# Fitting a minibinder to a Streptomyces protein

A tryptophan, with its broad indole ring, marks a site rich in aromatic side chains and arginines. It belongs to our target, a maleylpyruvate isomerase N-terminal domain-containing protein from Streptomyces. The binder is an 89-residue miniprotein.

Target sequence: AGALREAGPDAPAWSWAGTGTAAFWARRMTHELVVHGADAALAAGRAPTEVAPEVAADAIDEWLWIVRLVQRARPEGPAGELRDPGRSIHLHATDTDPALDAEWVIEQPADGVTWRRGHEKATVALRGPLTSVLLAFNRRLPLDAPGLQVTGEREVLEDWLRKTAFG

Starting binder: GEISEEMIRLIIKLRRAFENDSDFGDFDYDDERGARDLADFLRRNGFEVSDEVVAAIRKAFRDARENGMDAEQLFERLVKILFRFYEDQ

Modelled complex:
Amino acid sequence: AGALREAGPDAPAWSWAGTGTAAFWARRMTHELVVHGADAALAAGRAPTEVAPEVAADAIDEWLWIVRLVQRARPEGPAGELRDPGRSIHLHATDTDPALDAEWVIEQPADGVTWRRGHEKATVALRGPLTSVLLAFNRRLPLDAPGLQVTGEREVLEDWLRKTAFG
Amino acid sequence: GEISEEMIRLIIKLRRAFENDSDFGDFDYDDERGARDLADFLRRNGFEVSDEVVAAIRKAFRDARENGMDAEQLFERLVKILFRFYEDQ
């Protein structure tokens, strides 16, 4: 397999083919499996089962991407208010292999939410087992659930969760 | 208004369709096929698809081709169509 750089001036900017549609859907349902699996466990009176760390990290990236998309598509809604320059959120998984780099720094500049993987001081930090961080960030666990730790300006994180309560 | 959980689930599924490199290979994709495939996708996920929805989708794919939009720009446009036609407001 070679590099995937787009070539000459007549190449389409993108193309969309339905090749492998069934396999395609099977590969890409990470958020649905993790979040709704937790909902089913809680409804049955069981603790949520830990998921593969790579799956949980992908689900956090996916959620952040959805937040930004909603912010851009519905700027008049609550996500459009996620503009707080100088305030940042750090998500920190405490139970994963360092190679997974399961830490996020989320910023709220005037032109829209951004994030990156990284370990940096932030206005507020949410730390804990990766699955717990994912579920709290998706409002399926309270921030004071066992194993979670919030440090810094907690109200910044609470404001984010309120403004992203659309899922 | 709030965006339903069903709509979020649909957006996630659609995003994953756009991120598969084999689905975005070197083949050209005209606006008629784009509209058909997305309309079929919506129907499989329980959404009614009117002629107005099909026309909006077709226009989005045509605009993307004619204006050199990247995949993210097209996807945002398609999501705006979904909000327009399927979101409680």

Every structure here is predicted, and every outcome comes from comparing computed interfaces, with nothing measured. Each mutant is built on the baseline, the best design so far, and judged against it. Edited residues are always the binder's, and the partners they touch are the target's.

## 1. Ile3→Phe and Lys13→Trp

Ile3, in the binder's opening loop, rests against the target's Val70 and Phe166. Lys13, in helix 1, only grazes Glu32. What happens when both become aromatic?

Result: The mutant scores below the baseline, and its placement on the target is uncertain. Either ring may be too bulky, but the two effects cannot be separated.

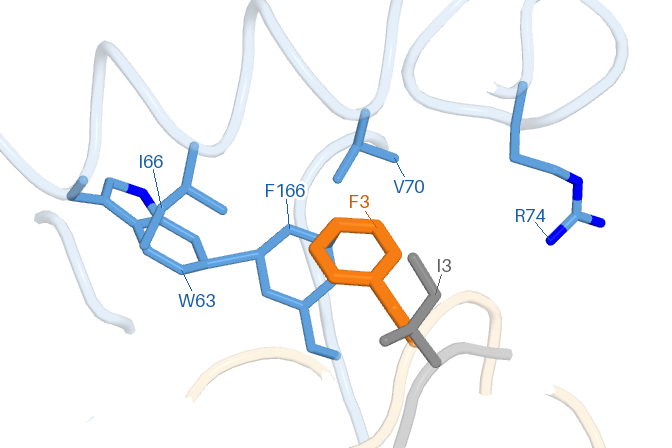
Ile3→Phe near the target's Val70 and Phe166, with the old side chain gray, the new one orange and target residues blue. These views use one predicted model apiece and draw its polar contacts as dashes; the text goes by what most predictions agree on, which may be fewer bonds.

## 2. Glu76→Asp

Glu76, in helix 4, lies against the target's Leu69 and Arg72 and forms a salt bridge with the latter. Does it matter if the acid is one carbon shorter?

Result: This mutant scores far below the baseline, with no reliable pose. The charge is unchanged, so the likely loss is reach, along with some of the carbon chain that covers Leu69.

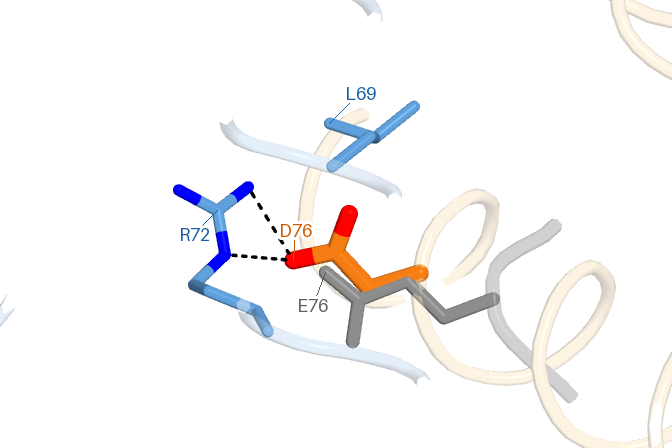
Glu76→Asp beside the target's Leu69 and Arg72.

## 3. Phe61→Tyr and Val79→Leu

Phe61, in helix 3, leans on the target's Trp16, and Val79, in helix 4, meets Leu69. What does a little extra size do at each?

Result: The pair scores below the baseline and cannot be placed with confidence. The added hydroxyl or the longer branch may crowd an existing fit.

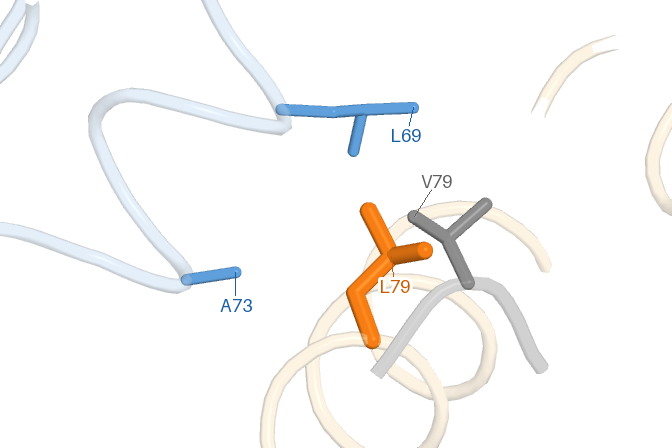
Val79→Leu with the target's Leu69 and Ala73.

## 4. Met69→Phe

The binder's Met69 sits in a loop and just brushes the target's Ala13 and Trp14. How does a ring fare here?

Result: It scores about level with the baseline, which stays. The binder shifts, and its Phe69 finds no lasting partner, so there was probably little to lose and nothing is gained.

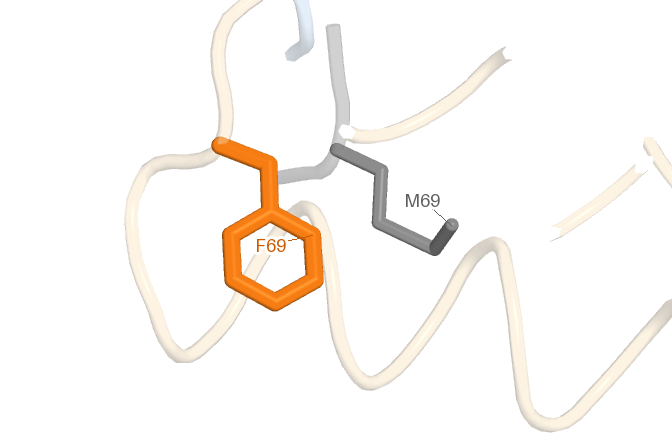
Met69→Phe, with no target residue close enough to be drawn.

## 5. Lys13→Glu, Asp23→Met and Val79→Pro

Lys13 is at the fringe of the target's Glu32, the loop residue Asp23 has no regular partner, and Val79 touches Leu69. What follows from changing all three?

Result: The mutant scores far below the baseline and has no dependable pose. Proline lacks the backbone NH that helix 4 needs, and Glu13 could repel the target's Glu32. Both are plausible causes, though neither is isolated.

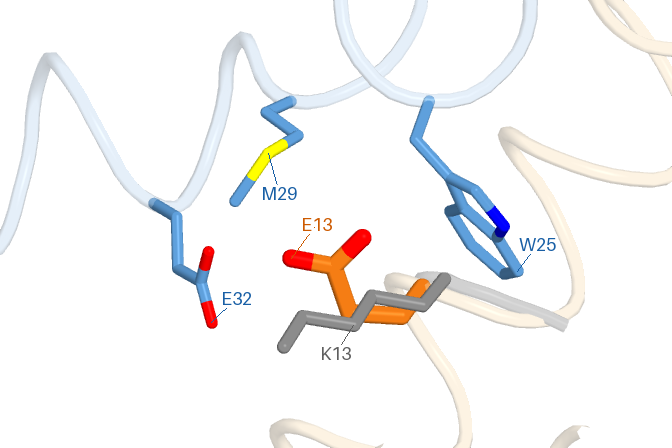
Lys13→Glu near the target's Trp25, Met29 and Glu32, with the mutant laid onto the earlier design's pose.

## 6. Glu5→Arg, Phe24→Leu and Phe75→Ala

Glu5, in helix 1, pairs with the target's Arg140 but lies near the like-charged Asp39. The binder's loop residue Phe24 skims Trp16, while Phe75, in helix 4, presses on Trp65 and Leu69. What is the net effect of reversing a charge and removing two rings?

Result: The score is about even with the baseline, and the edits are not kept. In a shifted pose, Arg5 grazes the target's Gly167, Leu24 has no steady contact, and Ala75 still meets Leu69. The binder's Gly1 loses its hydrogen bond to Arg74, while its Glu72 gains a salt bridge to Arg68. Gains and losses may cancel.

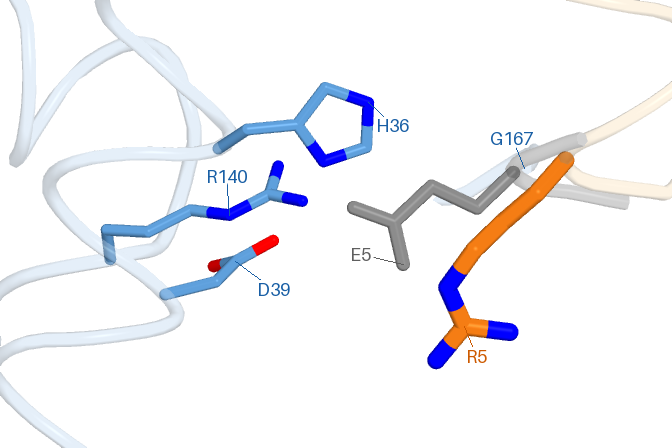
Glu5→Arg among the target's His36, Asp39, Arg140 and Gly167.

## 7. Ile3→Pro

Ile3 covers the target's Val70 and Phe166 from the loop ahead of helix 1. What does proline make of that position?

Result: The mutant scores above the baseline and replaces it. Pro3 keeps both partners, adds the target's Arg74, and forms a backbone-to-backbone hydrogen bond with Gly167. As the binder shifts, its Glu5 settles against Gly167 and its Asp88 forms a salt bridge with Arg74. Proline probably stiffens the loop in a useful shape while still offering a nonpolar surface.

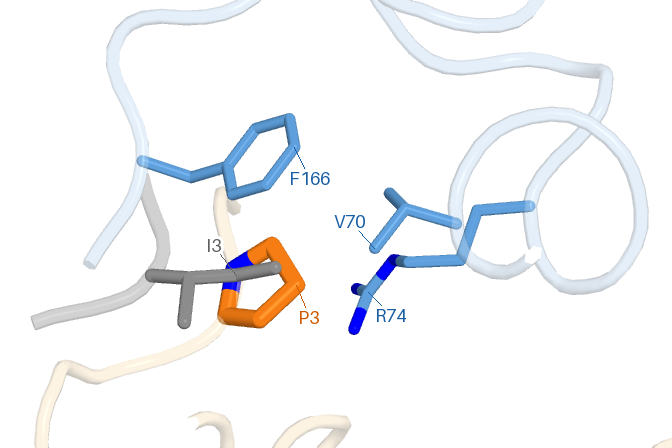
Ile3→Pro with the target's Val70, Arg74 and Phe166.

## 8. Phe75→His

In the starting design, Phe75 lies on the target's Trp65 and Leu69. How does a smaller, polar ring compare?

Result: Histidine scores far below the baseline, leaving the pose in doubt. Alanine was tolerated here in mutant 6, albeit with other edits and an earlier baseline. The likelier problem is therefore burying polar nitrogens against a greasy patch, more than losing size.

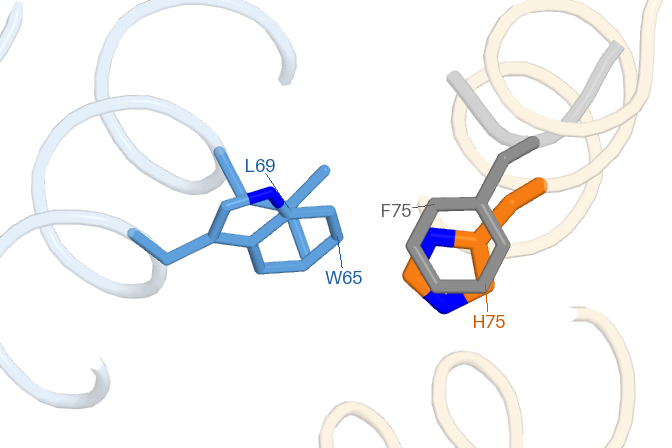
Phe75→His against the target's Trp65 and Leu69.

## 9. Glu5→Phe and Arg16→Lys

Glu5 now hydrogen-bonds to the target's His36 and touches Gly167. The binder's Arg16, also in helix 1, forms a salt bridge with Glu62. Where do a ring and a shorter base leave the design?

Result: They leave it scoring below the baseline. The pose moves: Phe5 keeps only Gly167, and Lys16 merely brushes the target's Arg28 and Met29. The binder's Arg9 also loses Glu32 and His36, and Pro3 loses Arg74. These combined losses may explain the drop.

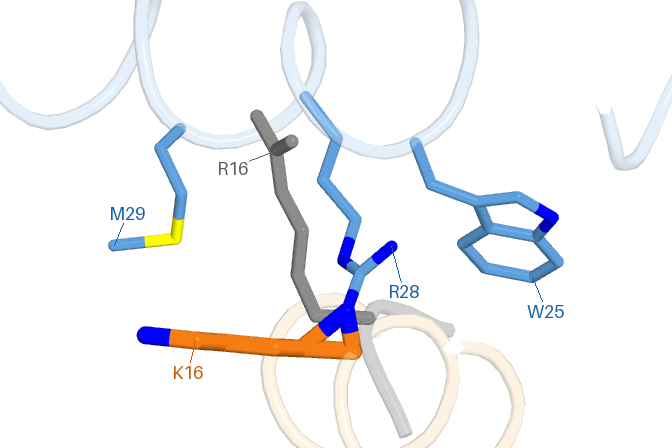
Arg16→Lys near the target's Trp25, Arg28 and Met29, with the old binder laid onto the new pose.

## 10. Ala17→Val and Phe41→Arg

Neither Ala17, in helix 1, nor Phe41, in helix 2, keeps regular contact with the target. How much do edits at such positions matter?

Result: The mutant scores far below the baseline, with no trustworthy pose. Interface contacts do not explain this. A charge in place of Phe41, or a branched valine in helix 1, may disturb the binder's own fold.

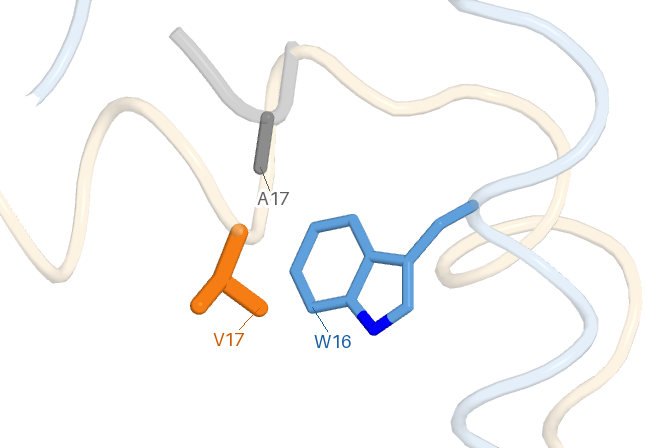
Ala17→Val with the target's Trp16.

## 11. Lys13→Arg and Arg16→Val

Lys13 has no steady partner in this baseline, whereas the binder's Arg16 pairs with the target's Glu62. What happens when one gains an arginine and the other gives it up?

Result: The mutant scores on a par with the baseline and is set aside. The pose shifts, Arg13 remains unpartnered, Val16 grazes the target's Arg28, and the binder's Arg9 leaves Glu32. The Glu62 salt bridge appears dispensable, so its loss alone is a weak explanation for mutant 9.

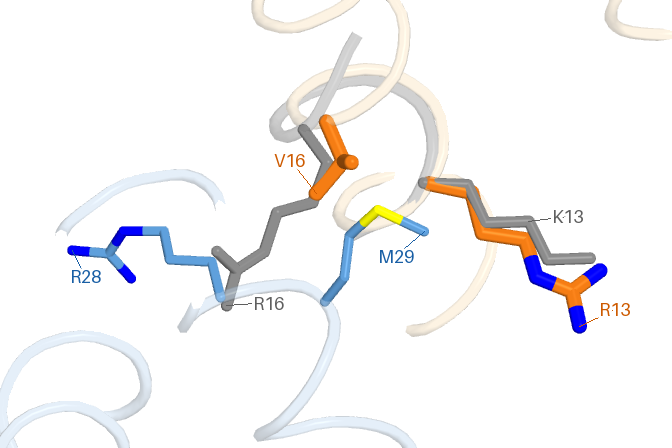
Arg16→Val and Lys13→Arg with the target's Arg28 and Met29, the old binder laid onto the new pose.

## 12. Glu5→Asp and Asn45→Ile

Glu5 reaches the target's His36 and Gly167, while Asn45, in helix 2, has no consistent contact. What do a shorter acid and a nonpolar branch bring?

Result: Together they score far below the baseline, and no convincing pose emerges. Both new residues are somewhat awkward for their settings: aspartate forms helices less readily than glutamate, and isoleucine removes a polar group. Which matters is unresolved.

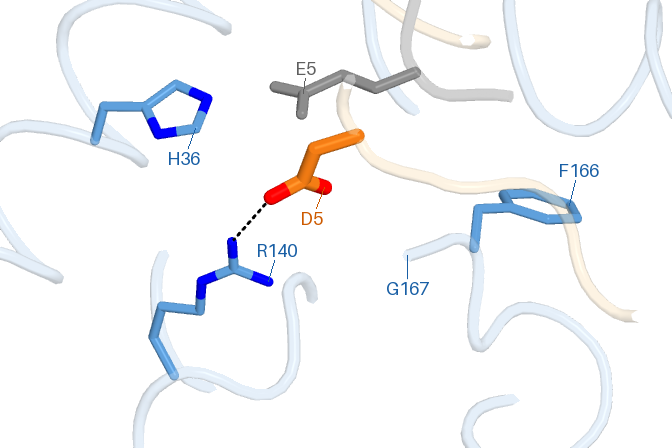
Glu5→Asp near the target's His36, Arg140, Phe166 and Gly167.

## 13. Glu2→Gly and Phe27→Val

Both positions are in loops. Glu2 rests on the target's Phe166, and Phe27 has no stable partner. How does trimming both play out?

Result: This mutant scores above the baseline and takes its place. In the shifted pose, Val27 sits against the target's Trp14, and Gly2 lightly touches Arg74, Pro78 and Phe166. Gly1 loses its hydrogen bond to Arg74, and Pro3 its contact there. The new Trp14 contact may outweigh those losses, or glycine may let the loop relax; neither edit is tested alone.

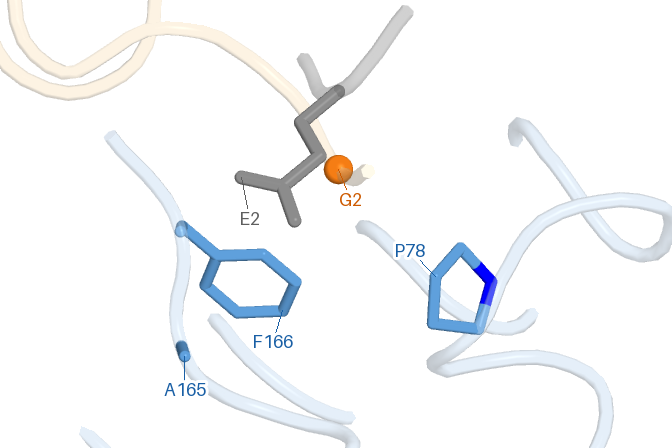
Glu2→Gly near the target's Pro78, Ala165 and Phe166.

## 14. Glu76→Arg

Glu76 now lies against the target's Arg72 and Ala73. What does a long side chain of opposite charge do?

Result: Arginine scores far below the baseline, and the binder's position becomes uncertain. Repulsion from Arg72 is a likely cause. Taken with the aspartate mutant, this suggests that both the length and the charge of glutamate matter.

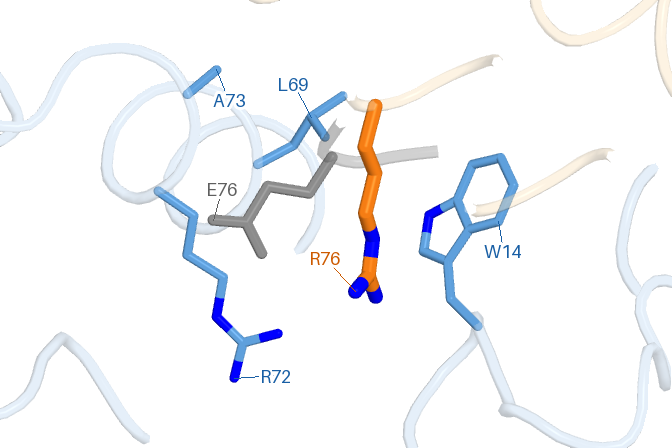
Glu76→Arg with the target's Trp14, Leu69, Arg72 and Ala73.

## 15. Glu5→Pro

In this baseline, Glu5 sits near another acid, the target's Asp39. What comes of putting proline there?

Result: The two score about alike, so Glu5 stays. The binder shifts and Pro5 touches the target's Gly167. Proline is often tolerated in a helix's first turn, and removing the like charge brings no evident net gain.

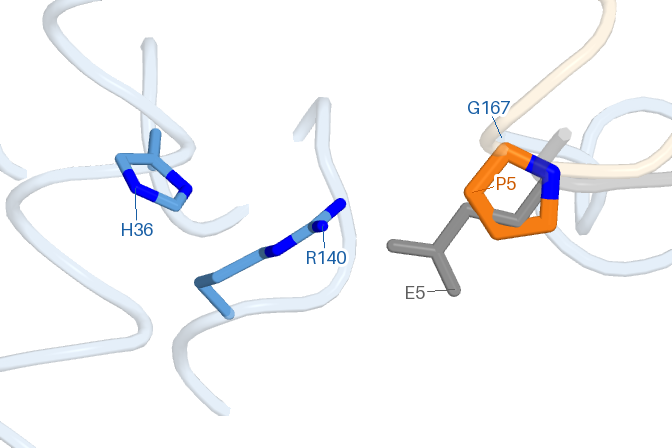
Glu5→Pro near the target's His36, Arg140 and Gly167.

## 16. Gly1→Ser, Ile8→Met and Glu19→Asp

Gly1, at the binder's tip, skims the target's Arg74 and Pro78. In helix 1, Ile8 lies on Ile66 and Phe166, and Glu19 on Trp25. How do these three modest swaps add up?

Result: The mutant scores above the baseline, and all three edits carry forward. Ser1 makes a backbone hydrogen bond to the target's Arg74, Met8 covers Val70 and Phe166, and Asp19 only grazes Trp25 and Arg27. With the pose shifted, the binder's Ile12 leaves Ile66, while its Arg15 gains contact with the target's Phe24 and hydrogen bonds to the backbone of Trp25 and Arg27. That anchoring may drive the gain, but no single edit can claim it.

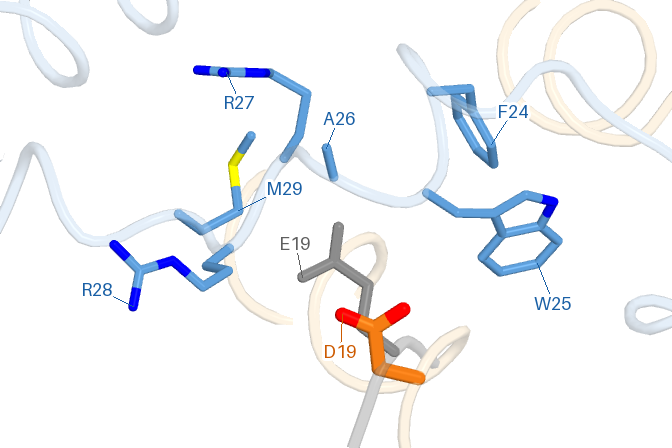
Glu19→Asp beside the target's stretch from Phe24 to Met29.

## 17. Ile12→Val

Ile12, in helix 1, rests on the target's Met29. How much difference does one carbon make?

Result: Valine scores far below the baseline. It only brushes the target's Glu32, Glu62 and Ile66. The binder's Arg15 and Phe18 both lose the target's Phe24, and Arg15 also loses its hydrogen bond to Trp25. Isoleucine's extra reach probably seats this stretch of helix, supporting its neighbours' contacts.

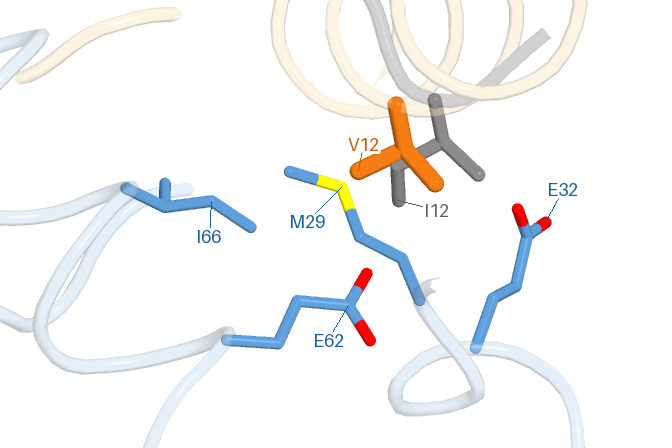
Ile12→Val among the target's Met29, Glu32, Glu62 and Ile66.

## What this target wants

The best design is mutant 16: SGPSEEMMRLIIKLRRAFDNDSDFGDVDYDDERGARDLADFLRRNGFEVSDEVVAAIRKAFRDARENGMDAEQLFERLVKILFRFYEDQ

It carries Gly1→Ser, Glu2→Gly, Ile3→Pro, Ile8→Met, Glu19→Asp and Phe27→Val. It scores far above the start, with a confidently predicted interface, though whether it really binds is unknown.

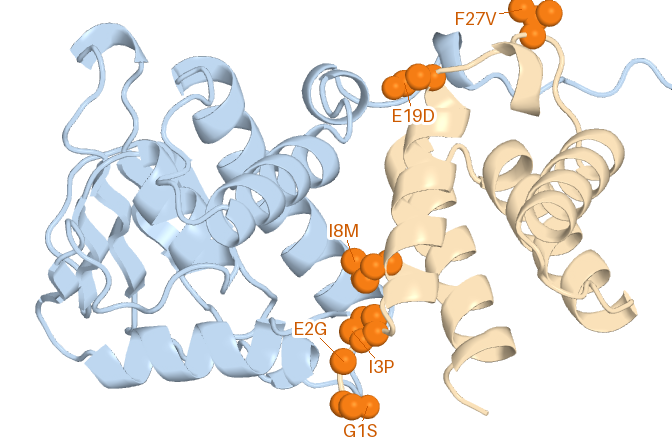
The whole final complex, with the target pale blue, the binder pale orange and side chains that differ from the start as orange spheres.

The predictions favor nonpolar cover for the target's Val70 and Phe166, supplied by a compact proline at binder position 3 and methionine at 8. Along helix 1, they favor isoleucine at 12 against Met29, and the modelled Arg15 ties into the backbone of the target's Phe24, Trp25 and Arg27. The target's Trp14 and Trp16 are met by aromatic and aliphatic residues, among them the binder's Phe18, Tyr29, Phe61, Ala71 and Leu74, though most of these go untested.

On helix 4, the predictions favor a nonpolar residue at 75 facing the target's Trp65 and Leu69, and glutamate at 76 beside Arg72. The binder's Val79 and Phe83 continue that surface toward Ala73 and Arg74. Positions 5 and 16 tolerate some substitutions, as does the side chain at 69.

The computed outcomes argue against shortening Ile12, putting histidine at 75, and shortening Glu76 or reversing its charge. Less certainly, since these edits come in groups, they also discourage a bulky ring at 3, leucine or proline at 79, and changes that could unsettle the binder's own fold.